Side-chain replacements in a minibinder against a RidA family protein

A helical tryptophan, next to a proline, is the most distinctive residue of this site on a RidA family protein from Streptomyces longisporoflavus. Nearby loops present a mixture of glycines, aliphatic side chains and aspartates. The binder has 91 residues. Nothing here has been tested experimentally: all structures and effects on binding are computed.

Target sequence: MTYLVRRVKSGGPWEEAIGYSRAVELPNGLVMVSGCTSVVDGVIDAGTPYEQAKNAFQVAFDALKKLGLGREHVVRTRMYLTHARDVEEVGRAHKELFDDVRPAASLLIVSGFIDPSLVVEVEVEAYGPRAGDRE

Starting binder sequence: QNIYVVPSRDRETRELRVRIFVFRNGRSIERGVGDVDSEVITATFSPEDLGGSSRPTVRIFSSRVIEIESAEVRVNDDGSVTVRLRVRRRQ

Backbone model:
């Protein structure tokens, strides 16, 4: 039995300041991705709540790709919004991304994020065979 | 106390910008913002902004499109702190 855990780094300053990883992969193939916001090429791109959700999920998918997984392996999502009025837009983004996958999901209203231009943060958990498990 | 240097894209103009802020008591205090093409971006934080810290740490977010060439920090006589960035677009 192995207890090896793989970690994905994004190189952001909060990883060093707070001590966290972009993603963590457990030996059984479960992957947990840290909260993602609307960052494109390392630059905050604070569009509409719909656009922020799509971009934030893409950051999570890019992290999964480094571990050999993708959108189709997502089993859990959590969406954190700063305003209840944005629920329909963010829900639409989620349905477009996951209607064929149907992960367990939560959507919550929170008081805010560190950068006030951000109105959506997402996190995902994924499950599938580890990239190194093929013969 | 951390001073954050965060690249962002302006929603309306689509210009690349760099924002300079501290986070305290659940809120962001922004004292500097500028377009990357201005090449020099400056922010000054009062002692109150820094929670009385005399030695803030500058944390710079990675970017594939913006280079922060330097970040100079000056503690002024009144206890305020000025951060001066030199910035450019990455190739």
């Amino acid at each position: 039995m192995t207890y090896l855990v793989r970690r994905v780094k994004s190189g952001g300053p909060w990883e060093e300041a707070i001590g966290y990883s972009r993603a963590v992969e457990l030996p059984n193939g479960l992957v947990m991705v840290s909260g993602c916001t609307s960052v494109v090429d390392g630059v905050i791109d604070a569009g509409t709540p719909y656009e922020q959700a799509k971009n934030a999920f893409q950051v999570a998918f890019d992290a999964l790709k480094k571990l050999g997984l993708g959108r189709e392996h997502v089993v859990r999502t959590r969406m954190y919004l700063t305003h209840a009025r944005d629920v329909e837009e963010v829900g639409r983004a989620h349905k477009e991304l996951f209607d064929d996958v149907r992960p367990a999901a939560s959507l919550l209203i929170v008081s805010g994020f560190i950068d006030p231009s951000l109105v959506v943060e997402v996190e995902v958990e994924a499950y599938g065979p580890r990239a190194g498990d093929r013969e | 106390q951390n001073i954050y240097v965060v690249p962002s894209r302006d929603r309306e103009t689509r210009e690349l910008r760099v924002r300079i802020f501290v986070f305290r008591n659940g809120r962001s205090i922004e004292r500097g913002v500028g377009d990357v093409d201005s090449e020099v971006i400056t922010a000054t934080f009062s002692p109150e902004d820094l929670g009385g810290s005399s030695r803030p740490t500058v944390r710079i977010f990675s970017s594939r499109v913006i280079e922060i060439e330097s970040a100079e920090v000056r503690v002024n006589d009144d206890g305020s702190v000025t951060v001066r960035l030199r910035v450019r677009r990455r190739q």

Each design is compared with the parent, meaning the best binder up to that point. Replacements are always in the binder.

Design 1. R9E alters the binder's first strand, where R9 forms a backbone hydrogen bond with target I44 and lies against target D45. The replacement is predicted to be damaging. The variant has no reliably modelled position on the target, plausibly because a negative charge now sits beside an aspartate. The starting binder remains the parent.

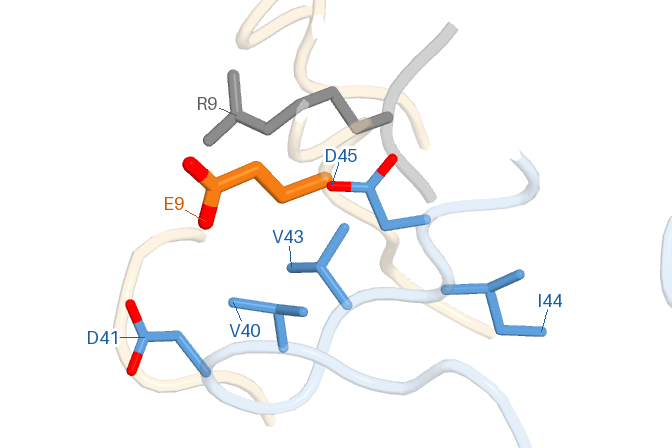
R9E laid onto the parent's pose near target V43, I44 and D45, with the old side chain in gray, the new one in orange and target residues in blue. Dashes in these pictures mark polar contacts in a single prediction; a bond that most other predictions lack is treated as absent in the text.

Design 2. R9H puts a shorter, mostly neutral ring in place of the same arginine beside target I44 and D45. This is also predicted to be harmful, and is dropped. Again no dependable pose emerges. Avoiding a negative charge is evidently not enough, and the position may need arginine's reach or positive charge.

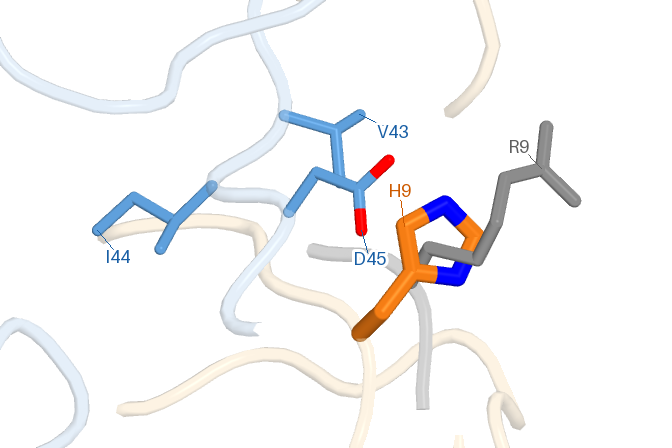
R9H with target V43, I44 and D45.

Design 3. S28E changes a serine in the third strand that rests against target P116. The effect is predicted to be damaging, so the serine stays. The binder's placement becomes uncertain, perhaps because the longer, acidic side chain approaches target D115.

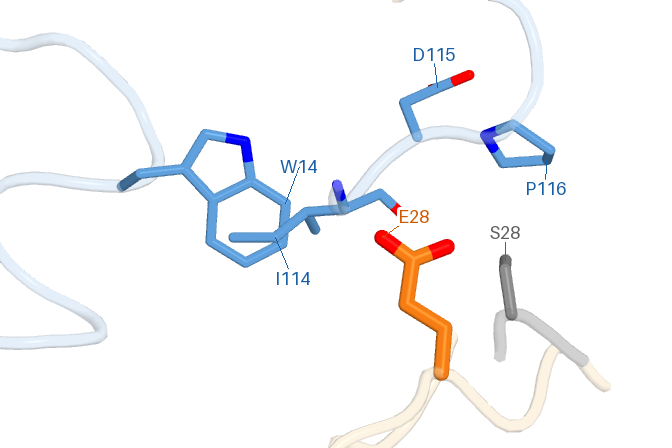
S28E with target W14, I114, D115 and P116.

Design 4. S62H replaces a loop serine that only grazes target G11, P13 and G42. It is predicted to be harmless but brings no gain, and is not kept. The histidine just brushes target G42, while binder S28 loses its contact with target P116. That contact therefore seems dispensable in itself.

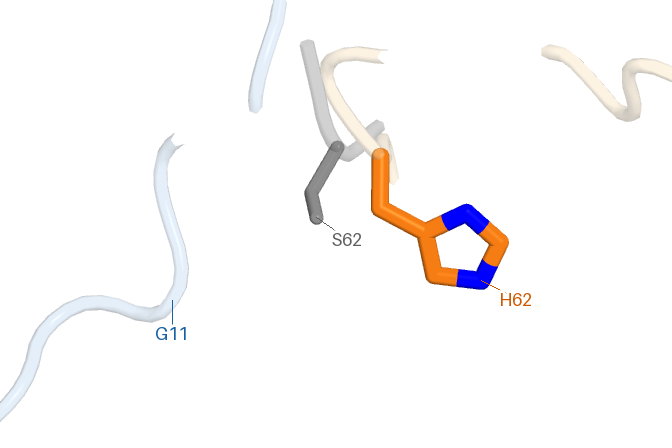
S62H with target G11.

Design 5. N2D and R14Q are made together. Binder N2 has no stable contact with the target, whereas binder R14, in the second strand, forms a salt bridge with target D45. The pair is predicted to be harmful and is discarded. The complex cannot be modelled with confidence. Loss of the salt bridge is a likely cause, although the added aspartate may contribute.

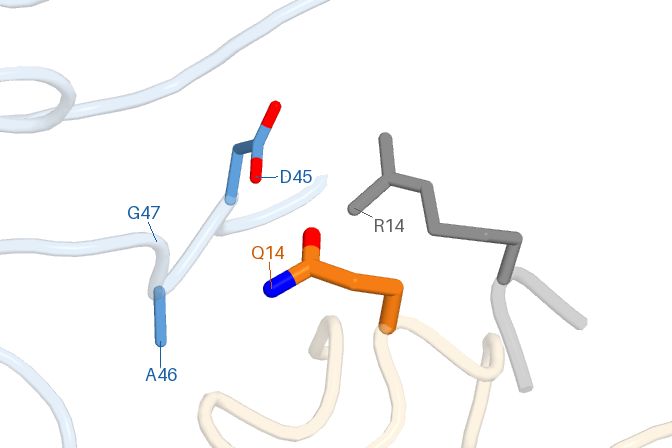
R14Q with target D45, A46 and G47.

Design 6. R19Y replaces another second-strand arginine, this one paired with target D115. The change is predicted to be damaging, and the parent stands. No well-defined pose remains. Tyrosine can donate a hydrogen bond but cannot balance the aspartate's charge, which probably matters here.

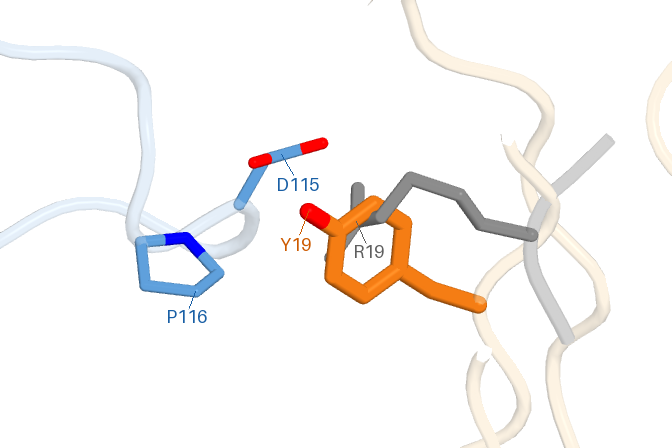
R19Y with target D115 and P116.

Design 7. R14I, made alone, exchanges the salt-bridge partner of target D45 for a branched hydrophobic residue. It is predicted to be harmful and is not retained. The binder again lacks a dependable placement. Glutamine and isoleucine both remove the positive charge, so the two results suggest that the ion pair is important.

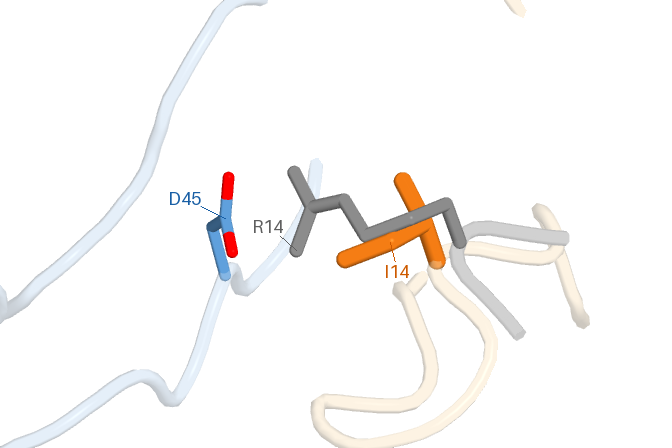
R14I laid onto the parent's pose beside target D45.

Design 8. F61Y adds a hydroxyl to a loop phenylalanine that sits against target P13 and W14. Small as the replacement is, it is predicted to be damaging, and it is set aside. The variant yields no trustworthy pose. The hydroxyl may lack room or a polar partner, but the contacts do not settle this.

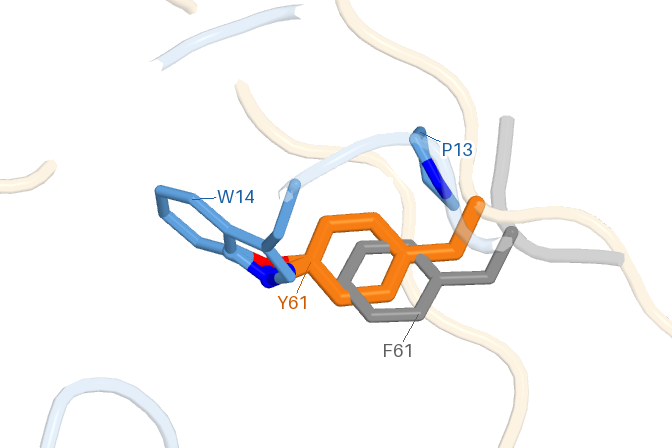
F61Y with target P13 and W14.

Design 9. P7Y replaces a first-strand proline that touches target V43 and forms a backbone hydrogen bond with target I44. This is predicted to be advantageous, and the design becomes the parent. Y7 keeps both interactions. Elsewhere, binder S63 gains a hydrogen bond to the backbone of target D41, and binder R64 gains a salt bridge with its side chain. Proline fits poorly in regular strands, so removing it may let the strand and the neighboring loop settle against the target.

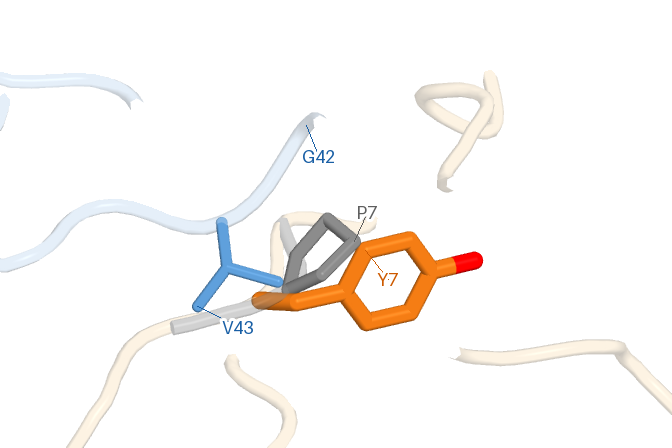
P7Y with target G42 and V43.

Design 10. Y7K, S8D and R59E are combined. In the parent, Y7 contacts target V43 and the backbone of I44, S8 lies against target I44, and R59, in the fifth strand, lightly touches target P13, E16 and A17. The combination is predicted to be severely damaging and is abandoned. No credible pose is found. New carboxylates near target D45 and E16 could be repelled, and lysine may cover target V43 less well, but no single replacement can be blamed.

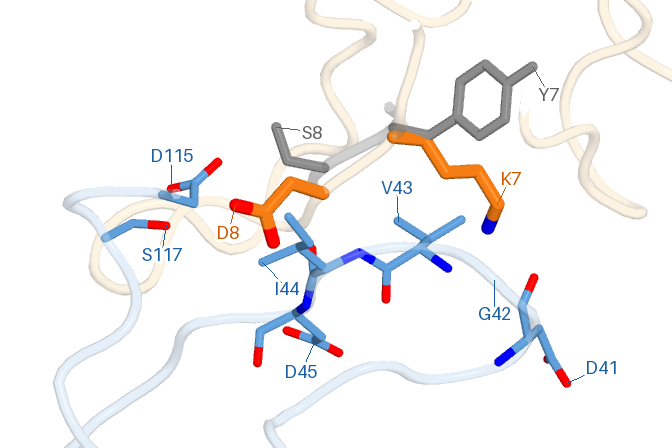
S8D and Y7K laid onto the parent's pose near target V43, I44, D45 and D115.

Design 11. R11Y and R64Q remove two loop arginines. R11 skims target A46, G47 and T48, while R64 meets target D41 through a backbone hydrogen bond, close contact and a salt bridge. The pair is predicted to be tolerated, without advantage, so the parent is unchanged. Y11 settles on target G47, and binder F21 gains contact with target W14. Q64 loses the salt bridge but keeps the other interactions. That ion pair may be dispensable, or the new contacts may offset its loss.

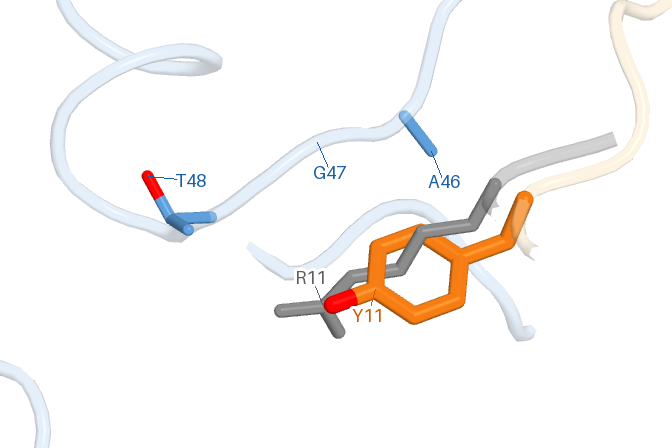
R11Y with target A46, G47 and T48.

Design 12. V6I enlarges a first-strand valine that lies against target I44. The result is predicted to be harmless, with no real change, and the valine stays. The isoleucine makes only glancing contact with target I44 and D115, so its extra carbon apparently finds no space to fill usefully.

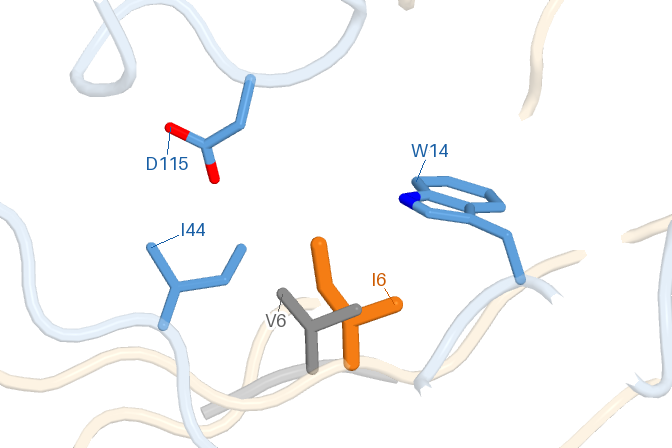
V6I with target W14, I44 and D115.

Design 13. Y4F removes the hydroxyl from a first-strand tyrosine that rests on target W14. The replacement is predicted to be helpful and is carried forward. F4 now contacts target P13 and A17 as well as W14. Binder F21 also reaches target W14, and binder R59 comes to lie against target P13 and E16. A wholly nonpolar ring probably sits more closely on this hydrophobic face of the helix, drawing its neighbors in.

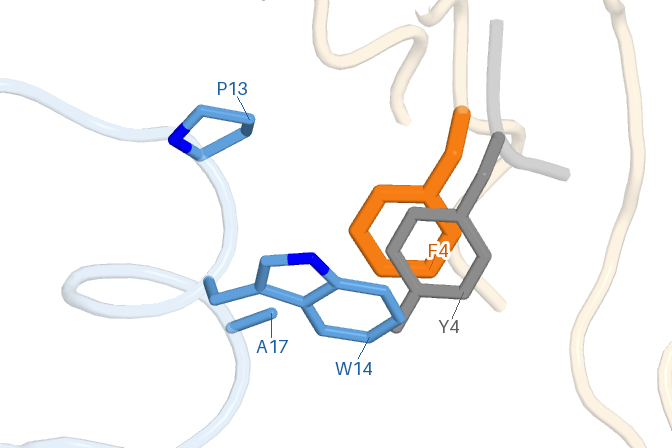
Y4F with target P13, W14 and A17.

Design 14. S8V and F61Q change the strand serine beside target I44 and the loop phenylalanine on target P13 and W14. Together they are predicted to be advantageous, giving a new parent. V8 stays against target I44, while Q61 touches target P13 and G42 and no longer W14. Binder R9 gains a backbone hydrogen bond with target A46, and binder R11 rests on target A46 and G47. Valine favors strands and suits an isoleucine neighbor, and flexible glutamine may fit beside the glycine, but their separate contributions are unknown.

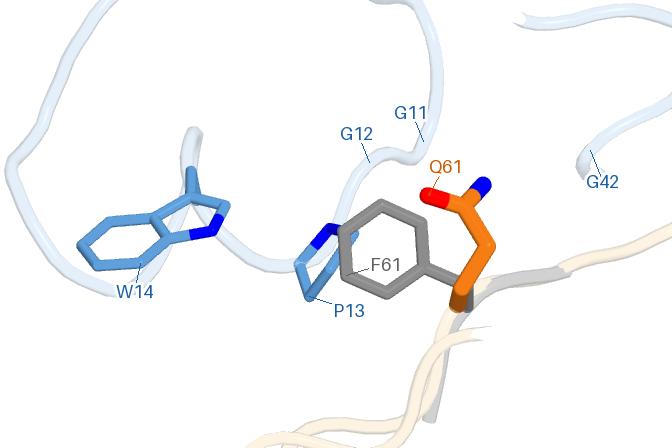
F61Q with target G11, G12, P13, W14 and G42.

Design 15. Q61H replaces the new glutamine, which lies between target P13 and G42. The change is predicted to be harmful, so glutamine is retained. Histidine touches the same residues, but binder R59 loses contact with target A17, binder S62 loses a hydrogen bond to the backbone of target G11, and binder V65 leaves target D41. A rigid polar ring may displace the loop, which would also fit the earlier result with tyrosine.

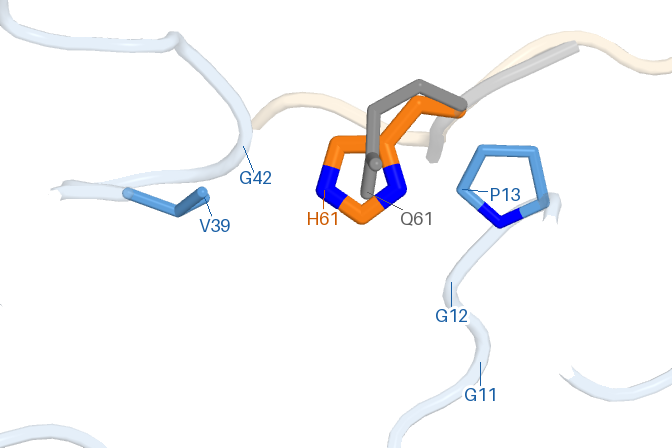
Q61H with target G11, P13, V39 and G42.

Design 16. E39G, S62P and R64K all fall in binder loops. E39 has no lasting target contact, S62 hydrogen-bonds to the backbone of target G11, and R64 lies against target D41 with a backbone hydrogen bond. The set is predicted to be helpful, and all three pass into the parent. G39 remains out of contact, P62 rests on target G11, and K64 preserves the arginine's interactions. Binder R9 loses its bond to target A46, and binder R11 its contacts with target A46 and G47. Proline may stiffen the loop in a suitable shape, but the contacts do not explain the gain or assign it to one replacement.

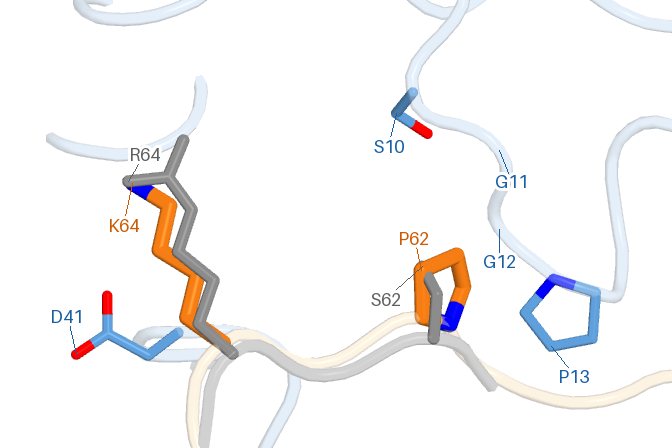
S62P and R64K with target S10, G11, G12, P13 and D41.

Design 17. N2K, Y7V and V8S all alter the first strand. N2 now touches target A17, Y7 meets target V43 and the backbone of I44, and V8 lies against target I44. This combination is predicted to be very damaging and is not adopted. Each new residue keeps its predecessor's contacts, yet binder R59 leaves target E16, binder Q61 leaves target G42, and binder S63 loses its hydrogen bond to target D41. Smaller side chains at positions 7 and 8 may support the adjoining loop less well, although the lysine could share responsibility.

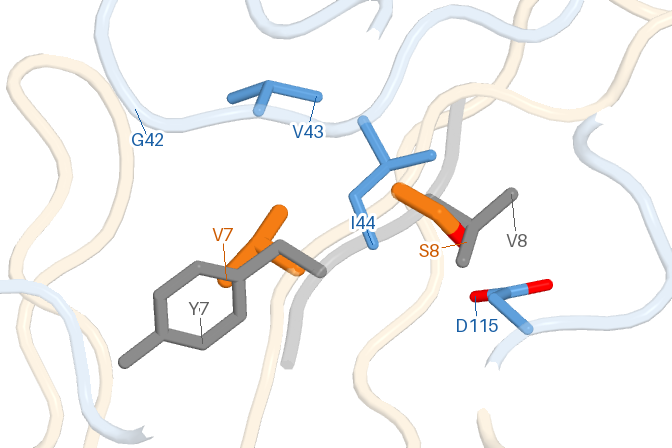
Y7V and V8S with target G42, V43, I44 and D115.

Design 16 is the best overall. It carries Y4F, P7Y, S8V, E39G, F61Q, S62P and R64K, has a confidently modelled interface, and is predicted to be far better than the starting binder.

Final binder sequence: QNIFVVYVRDRETRELRVRIFVFRNGRSIERGVGDVDSGVITATFSPEDLGGSSRPTVRIQPSKVIEIESAEVRVNDDGSVTVRLRVRRRQ

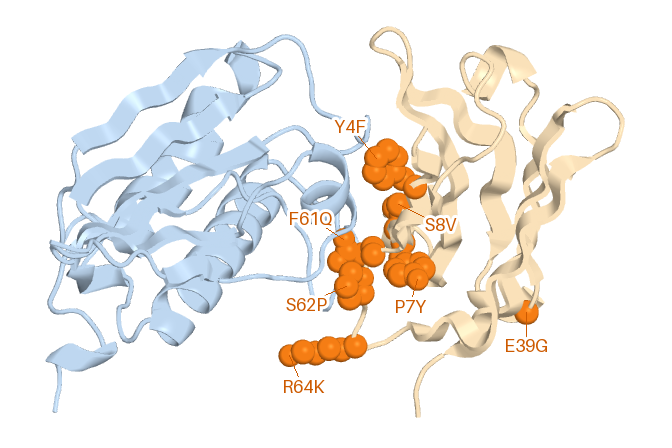
The whole final complex, with the target in pale blue, the binder in pale orange and side chains that differ from the start as orange spheres.

For this target, the predictions favor a binder strand that pairs with the backbone of target I44, here through binder positions 7 and 9. Tyrosine is preferred to proline at position 7, beside target V43, and the best design has valine at position 8, against target I44. The helical patch of target P13, W14 and A17 favors a nonpolar ring, phenylalanine at binder position 4. Binder F21 and F23 cover target I114 and L16 touches target V43, though these three were never varied.

The predictions also favor arginines at binder positions 9 and 14, near target D45, and at 19, opposite target D115. The binder loop at positions 61 to 64 does best as glutamine, proline, serine and lysine, lying along target G11, P13, D41 and G42 with hydrogen bonds to the backbone of D41. They disfavor removing the arginines at 9, 14 or 19, adding acidic residues near the target's carboxylates, placing tyrosine or histidine at binder position 61, and shrinking positions 7 and 8 together, although that last change was tested only alongside N2K.